# Fitting a nanobody to a TTHB210-like protein

The surface to be covered, on a TTHB210-like domain-containing protein from Pseudomonadota, is built from loops, helical turns and a stretch of strand. It mixes hydrophobic side chains with charged residues and exposed backbone.

Target sequence: MIHVCRTIAVSLLFGLTTSAIAATENLPLASTLPADVVKISPVVPAMGEHWANPKDLPLGPIYGVSEGRVIFLEFMIDRDTLAKGTSFTDLKSKAGIPLPSVEHVDFDWEPDGHEGYTVPHYDIHLYFVPHNEHMAIKP

Starting nanobody: QVQLQESGGGLVQPGGSLRLSCAASGFTLRGVILRWYRQAPGEEREFVAFILAGNGVTNYADSVKGRFTISRDNGKNTLYLQMNSLKPEDTAVYFCVAIFGITDRSWGQGTQVTVSS

Co-folded model of the target and the binder:
Amino acid sequence: MIHVCRTIAVSLLFGLTTSAIAATENLPLASTLPADVVKISPVVPAMGEHWANPKDLPLGPIYGVSEGRVIFLEFMIDRDTLAKGTSFTDLKSKAGIPLPSVEHVDFDWEPDGHEGYTVPHYDIHLYFVPHNEHMAIKP
Amino acid sequence: QVQLQESGGGLVQPGGSLRLSCAASGFTLRGVILRWYRQAPGEEREFVAFILAGNGVTNYADSVKGRFTISRDNGKNTLYLQMNSLKPEDTAVYFCVAIFGITDRSWGQGTQVTVSS
Repeated sequence: MIHVCRTIAVSLLFGLTTSAIAATENLPLASTLPADVVKISPVVPAMGEHWANPKDLPLGPIYGVSEGRVIFLEFMIDRDTLAKGTSFTDLKSKAGIPLPSVEHVDFDWEPDGHEGYTVPHYDIHLYFVPHNEHMAIKP
Repeated sequence: QVQLQESGGGLVQPGGSLRLSCAASGFTLRGVILRWYRQAPGEEREFVAFILAGNGVTNYADSVKGRFTISRDNGKNTLYLQMNSLKPEDTAVYFCVAIFGITDRSWGQGTQVTVSS
């Protein structure tokens, strides 16, 4: 019965890899983003790469990319614009392709900003992947 | 006071070069989004070049790609535009802009670039 034990081990490993592959295949390819959407950061821990049309900054849309796949849509709204009571309606992707369902939203307050944009702002991330999965992304 | 002051414009023959400078005061260039725009008489303002602070990612309008180079010197708090192989269609007033928020921007006064024989 050595053959049966080896088959069970392979099935478990295949099951894990199949699940990861299926989740990745539901994500849009970064290569399908418009030609004027360019990589604007290296891999950022827990987020991946940031891609954008520079003309759309600072608001966005900004696309998060991990392993060649789009994992989030992001908008940045600075503190002073929020304090003015400015409304933002119809915020959406400019990718021209359907996006996956939003899995969760992070409202991240950046009091001193971050590399590339040090103005105090919120980062609003619409993630297409579970929180625990994107938190595992490393440079 | 946040201020941007462009310099280095002038008259140049086709095929010539100019280097524009944009000196910033009242803020540090390192932390904000920086762009060059230009405006020819009777036309709308046109995007020329972009540089992200921090990581130095650049992007250019197609009409200037390969001829113009945007750069910054954080030690001098100054943004630059190196313009090579200038053409008559590059004639415009050139502006630098620092972007502090979605609606919060500071523009320089502009510097004239004229390309003619």

All structures and outcomes are computed rather than measured, with binding changes reflecting how a model rates each predicted interface. Numbering is sequential along each chain, not by an antibody scheme. Mutations are always in the binder, and each design is compared with its parent, the best design so far.

## CDR3 and its neighboring loops

The first design is G31S+I102V. Gly31 in CDR1 hydrogen-bonds to target Thr118, while Ile102 in CDR3 rests against target Leu59, Ile77, Thr81 and Phe88. The calculation is indifferent to the pair. Ser31 keeps a hydrogen bond to Thr118, though not the one between backbones. Val102 retains Leu59, Phe88 and a backbone hydrogen bond to target Asp78, which may be enough.

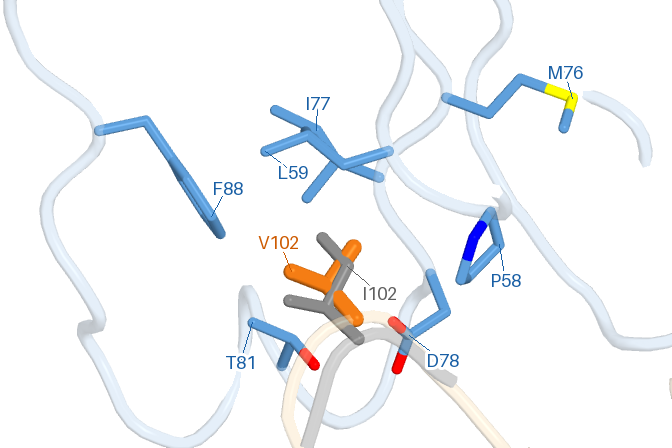
I102V, with the old side chain gray and the new one orange, among blue target residues including Leu59, Ile77 and Phe88. Each close-up shows one of several predicted models, with close polar atoms joined by dashes; the description keeps to bonds found in a majority of the models.

F100I replaces a CDR3 ring that only grazes target Tyr117 and Val119. The mutation is predicted to weaken binding. The model cannot place this nanobody reliably, and such light contacts do not explain the loss.

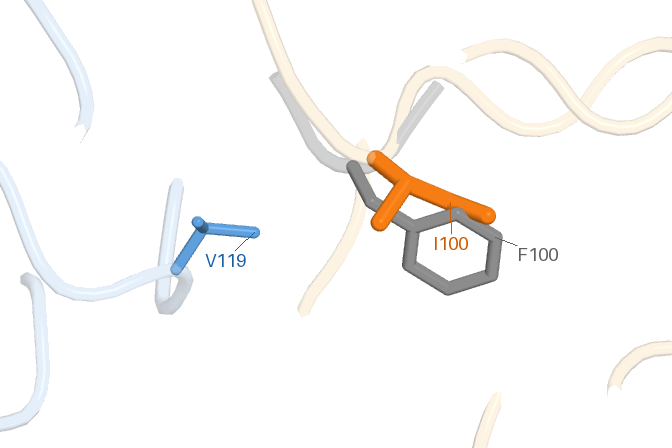
F100I beside target Val119.

G54P+G101E changes Gly54 in CDR2, which has no lasting target contact, and Gly101, which brushes target Pro58, Asp78 and Tyr117. This design underperforms in silico, and its binding geometry is uncertain. Glutamate may be repelled by Asp78, or proline may strain CDR2.

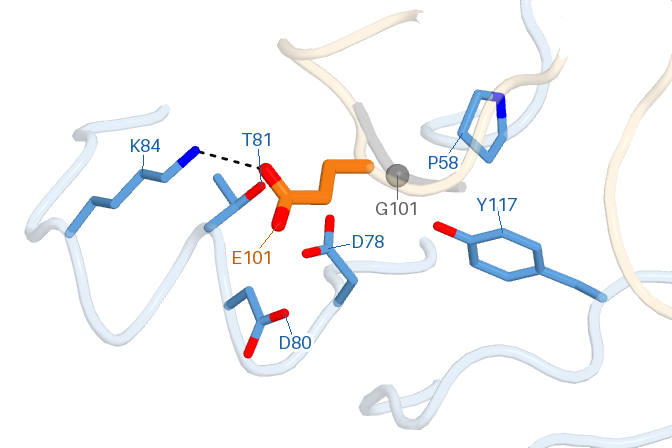
G101E near target Pro58, Asp78, Asp80 and Tyr117.

## Around target Pro54

N59S shortens a CDR2 asparagine that lies against target Pro54. The calculation favors it, and it becomes the parent. Ser59 touches the same proline, so the contacts offer no clear cause, though a smaller side chain may fit more comfortably.

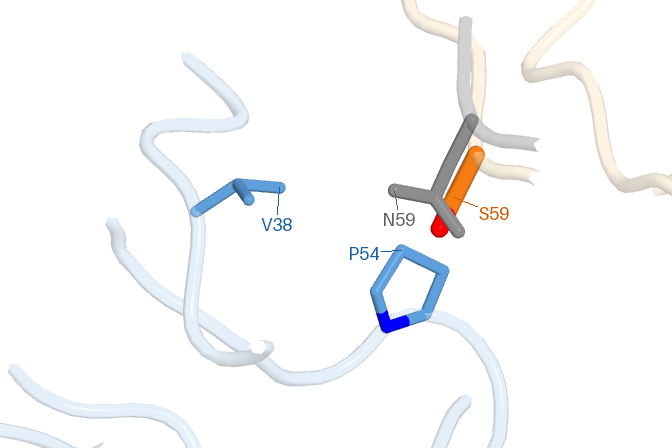
N59S near target Val38 and Pro54.

S59V+F100I exchanges that serine, along with the phenylalanine that skims target Tyr117 and Val119. The pair is expected to hurt. Val59 reaches target Val38 as well as Pro54, and Ile100 keeps the same faint contacts. Since F100I is disfavored alone, valine need not be responsible.

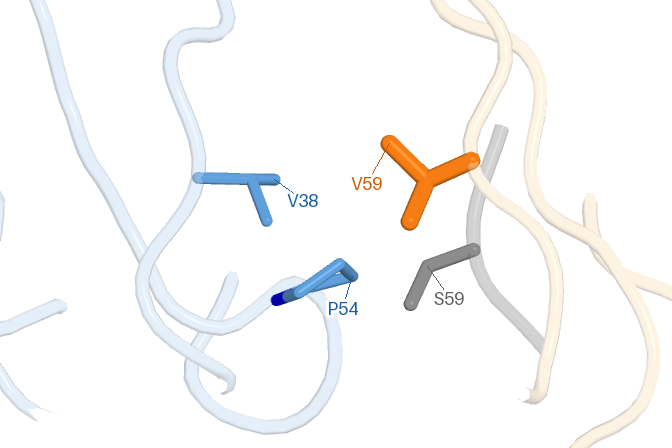
S59V near target Val38 and Pro54.

Next comes R35H+F50N+S59K+G101D. In the parent, Arg35 hydrogen-bonds to the backbone of target Pro54 and Leu57, Phe50 covers both residues, Ser59 meets Pro54, and Gly101 lies near target Asp78. By the model, this design is far less likely to bind, and no dependable pose emerges. Histidine probably lacks arginine's reach, asparagine gives up aromatic surface, and aspartate approaches a like charge, but the effects cannot be separated.

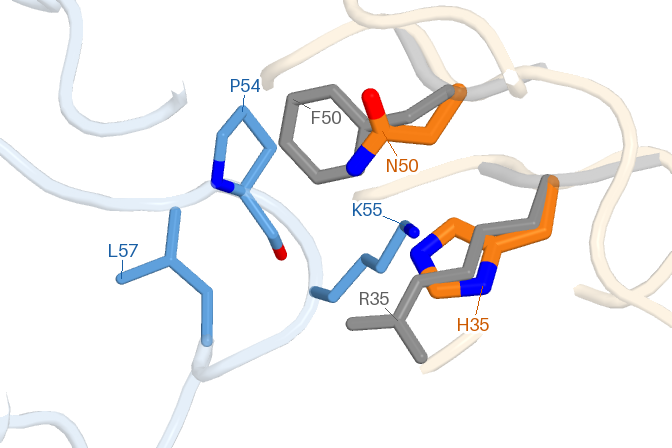
R35H and F50N laid onto the parent's pose, beside target Pro54, Lys55 and Leu57.

## Hydrophobic contacts along target Pro54 to Leu59

I102V alone trims the side chain touching target Leu59, Ile77 and Phe88. Predicted binding is essentially unchanged, and the parent stays. Val102 loses Ile77, while binder Arg35 gains contact with target Lys55. Isoleucine's extra carbon appears dispensable.

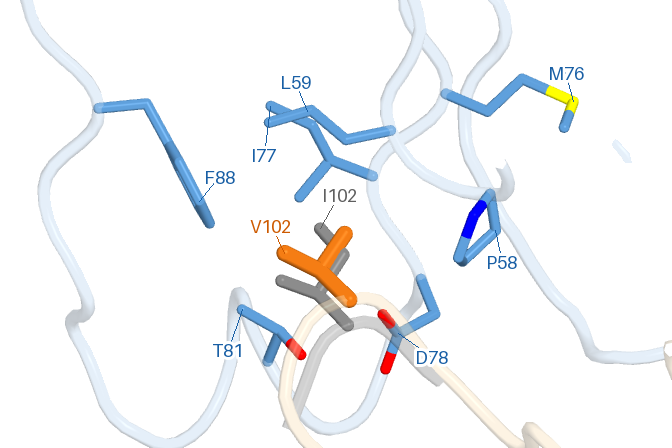
I102V among target Leu59, Ile77, Asp78 and Phe88.

I33M+R105W alters Ile33 in CDR1, which sits against target Leu57, Pro58 and Tyr117, and Arg105 in CDR3, which has no consistent partner. The design outperforms its parent in silico, and both mutations are carried forward. Met33 touches the same residues, and Trp105 forms no stable contact. Flexible methionine might fit the hydrophobic patch better, but the contacts do not show which mutation helps.

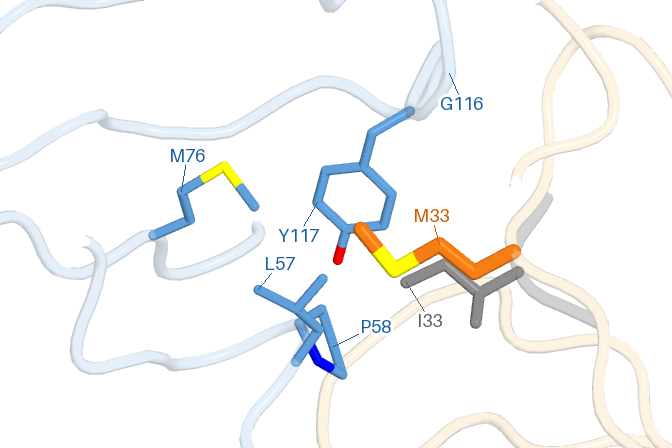
I33M beside target Leu57, Pro58 and Tyr117.

On this new parent, I102V again shortens the residue contacting target Leu59, Ile77 and Phe88. It is expected neither to help nor to hurt, and is not kept. The Ile77 contact disappears, as does a hydrogen bond from binder Thr103 to target Lys84, suggesting that neither is decisive.

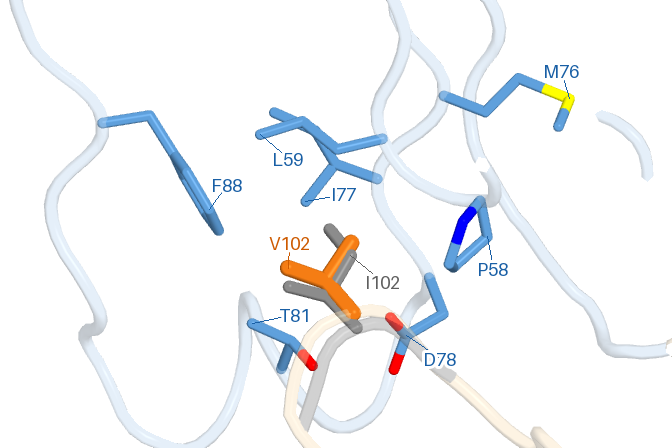
I102V with target Leu59, Ile77, Thr81 and Phe88.

S59G removes the side chain that meets target Pro54. The calculation disfavors it. Gly59 no longer holds contact with the target, and binder Phe50 loses target Leu57, although binder Leu52 gains target Ile40. A small side chain here may help seat CDR2 in a way glycine cannot.

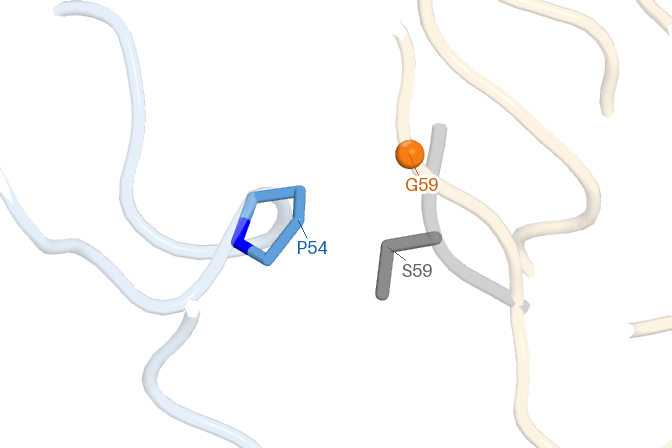
S59G beside target Pro54.

## The target's Thr118 loop and the acidic patch at Asp80

G31P+G101A replaces the glycine bonded to target Thr118 and the one grazing target Pro58, Asp78 and Tyr117. The pair is predicted to weaken binding greatly. Pro31 loses Thr118 and binder Met33 loses Tyr117, despite gains elsewhere that include Ala101 against Asp78. Proline, with its restricted backbone and no amide hydrogen, is a plausible cause, though it is not tested alone.

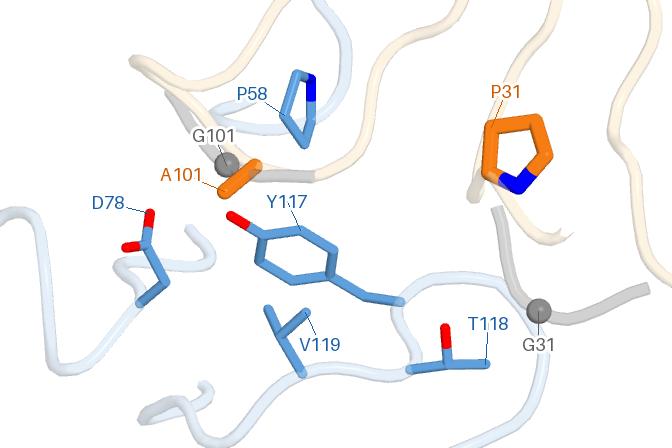
G101A and G31P near target Asp78, Tyr117 and Thr118.

V32A+G101I shrinks Val32, which lightly touches target Gly116, and enlarges the glycine near target Asp78. The design performs about like its parent in silico and is set aside. Ile101 lies against target Asp78 and Asp80, and binder Phe100 engages target Tyr117 and Val119. Meanwhile binder Phe50 and Ile102 lose target Leu57 and Ile77, respectively, so gains and losses may cancel.

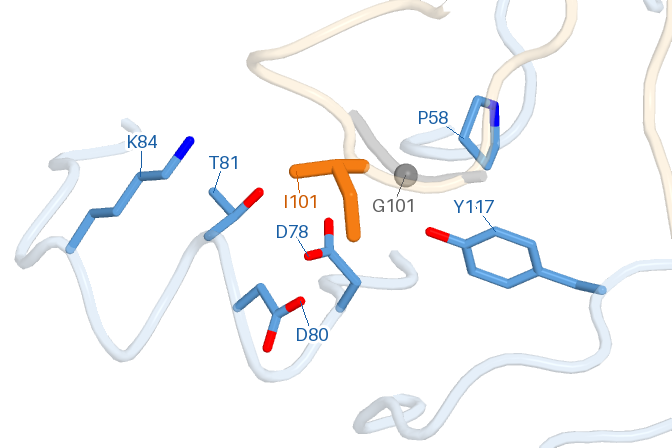
G101I near target Asp78, Asp80 and Tyr117.

G31S alone adds a small side chain to the residue hydrogen-bonded to target Thr118. The model finds binding about equally likely, so the parent stands. The bond between backbones is again lost while another hydrogen bond to Thr118 persists, suggesting some freedom in how this loop is held.

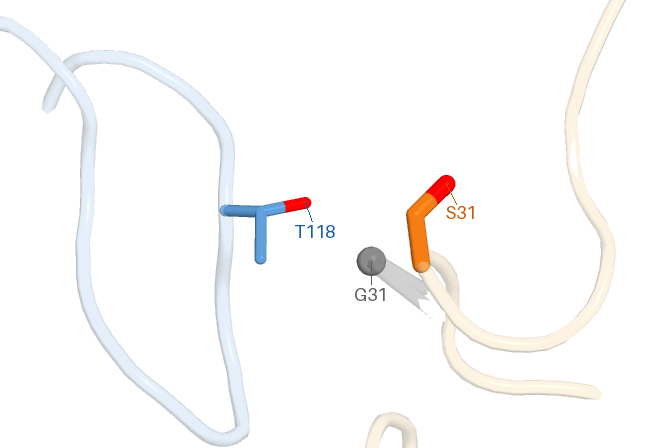
G31S beside target Thr118.

L29I+G31K+V32A+D104R spans CDR1 and CDR3. Gly31 bonds to target Thr118 and Val32 brushes target Gly116. Leu29 and Asp104 have no regular partners in the parent, although Asp104 lies near target Asp80 in the starting complex. The combination is predicted to strengthen binding and becomes the parent. Arg104 forms a salt bridge with Asp80, and Lys31 both rests on and hydrogen-bonds to Thr118, while Ile29 and Ala32 make no lasting contact. In CDR2, Leu52 and Ala53 now meet target Gly116, and Asn55 gains a backbone hydrogen bond to target Glu115. Charge complementarity is an attractive explanation, but no design isolates D104R.

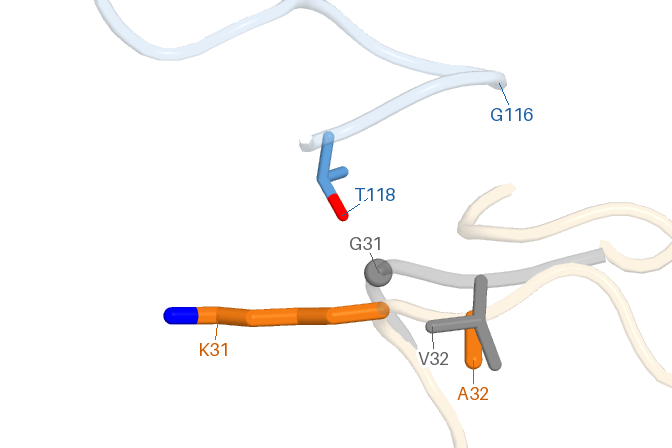
G31K and V32A beside target Gly116 and Thr118.

R35P+L52F+N55V+F100N involves all three CDRs. Arg35 bonds to the backbone of target Pro54 and Leu57, Leu52 touches target Gly116, Asn55 bonds to target Ile40 and Glu115, and Phe100 skims target Tyr117 and Val119. The calculation strongly disfavors this design. Phe52, Val55 and Asn100 all find packing partners, but the hydrogen bonds from positions 35 and 55 vanish, and binder Lys31 shifts from target Thr118 to Gly116. The new packing probably cannot replace those polar anchors.

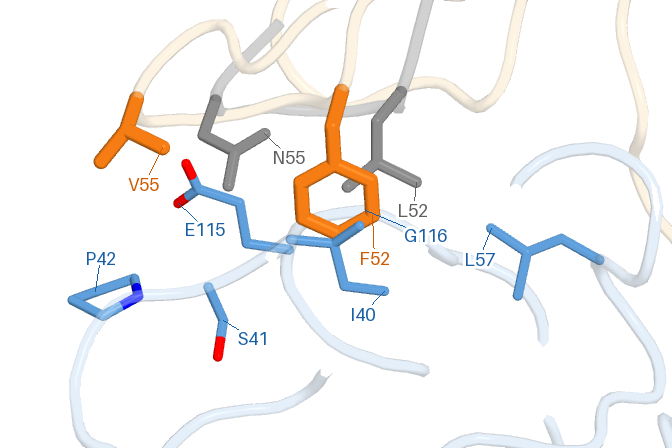
L52F and N55V near target Ile40, Pro42, Glu115 and Gly116.

## The whole interface

The best design carries L29I+G31K+V32A+I33M+N59S+D104R+R105W. It far outperforms the starting nanobody in silico, and its interface is predicted with confidence.

Final sequence: QVQLQESGGGLVQPGGSLRLSCAASGFTIRKAMLRWYRQAPGEEREFVAFILAGNGVTSYADSVKGRFTISRDNGKNTLYLQMNSLKPEDTAVYFCVAIFGITRWSWGQGTQVTVSS

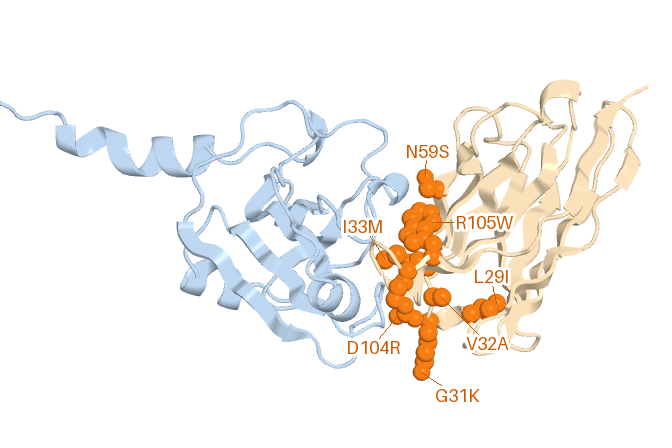
The final complex, with the target pale blue, the binder pale orange and side chains that differ from the start as orange spheres.

The predictions favor a binder that combines hydrophobic cover with hydrogen bonds to exposed backbone. Binder Met33, Phe47, Phe50 and Ile99 cover the target from Pro54 to Pro58, with Arg35 bonding to its backbone and a small serine at binder position 59. Either isoleucine or valine at 102 suits target Leu59 and Phe88. Binder position 31 holds target Thr118 as glycine, serine or lysine, and binder Asn55 links target Ile40 and Glu115. Arginine at 104 complements target Asp80, though its support comes from a combined design.

The calculations argue against glycine at binder position 59 and isoleucine in place of Phe100, despite that ring's light contacts. Less certainly, because these changes appear only in combinations, they also discourage proline at 31, 35 or 54, acidic residues at 101, and the loss of Arg35, Phe50 or Asn55.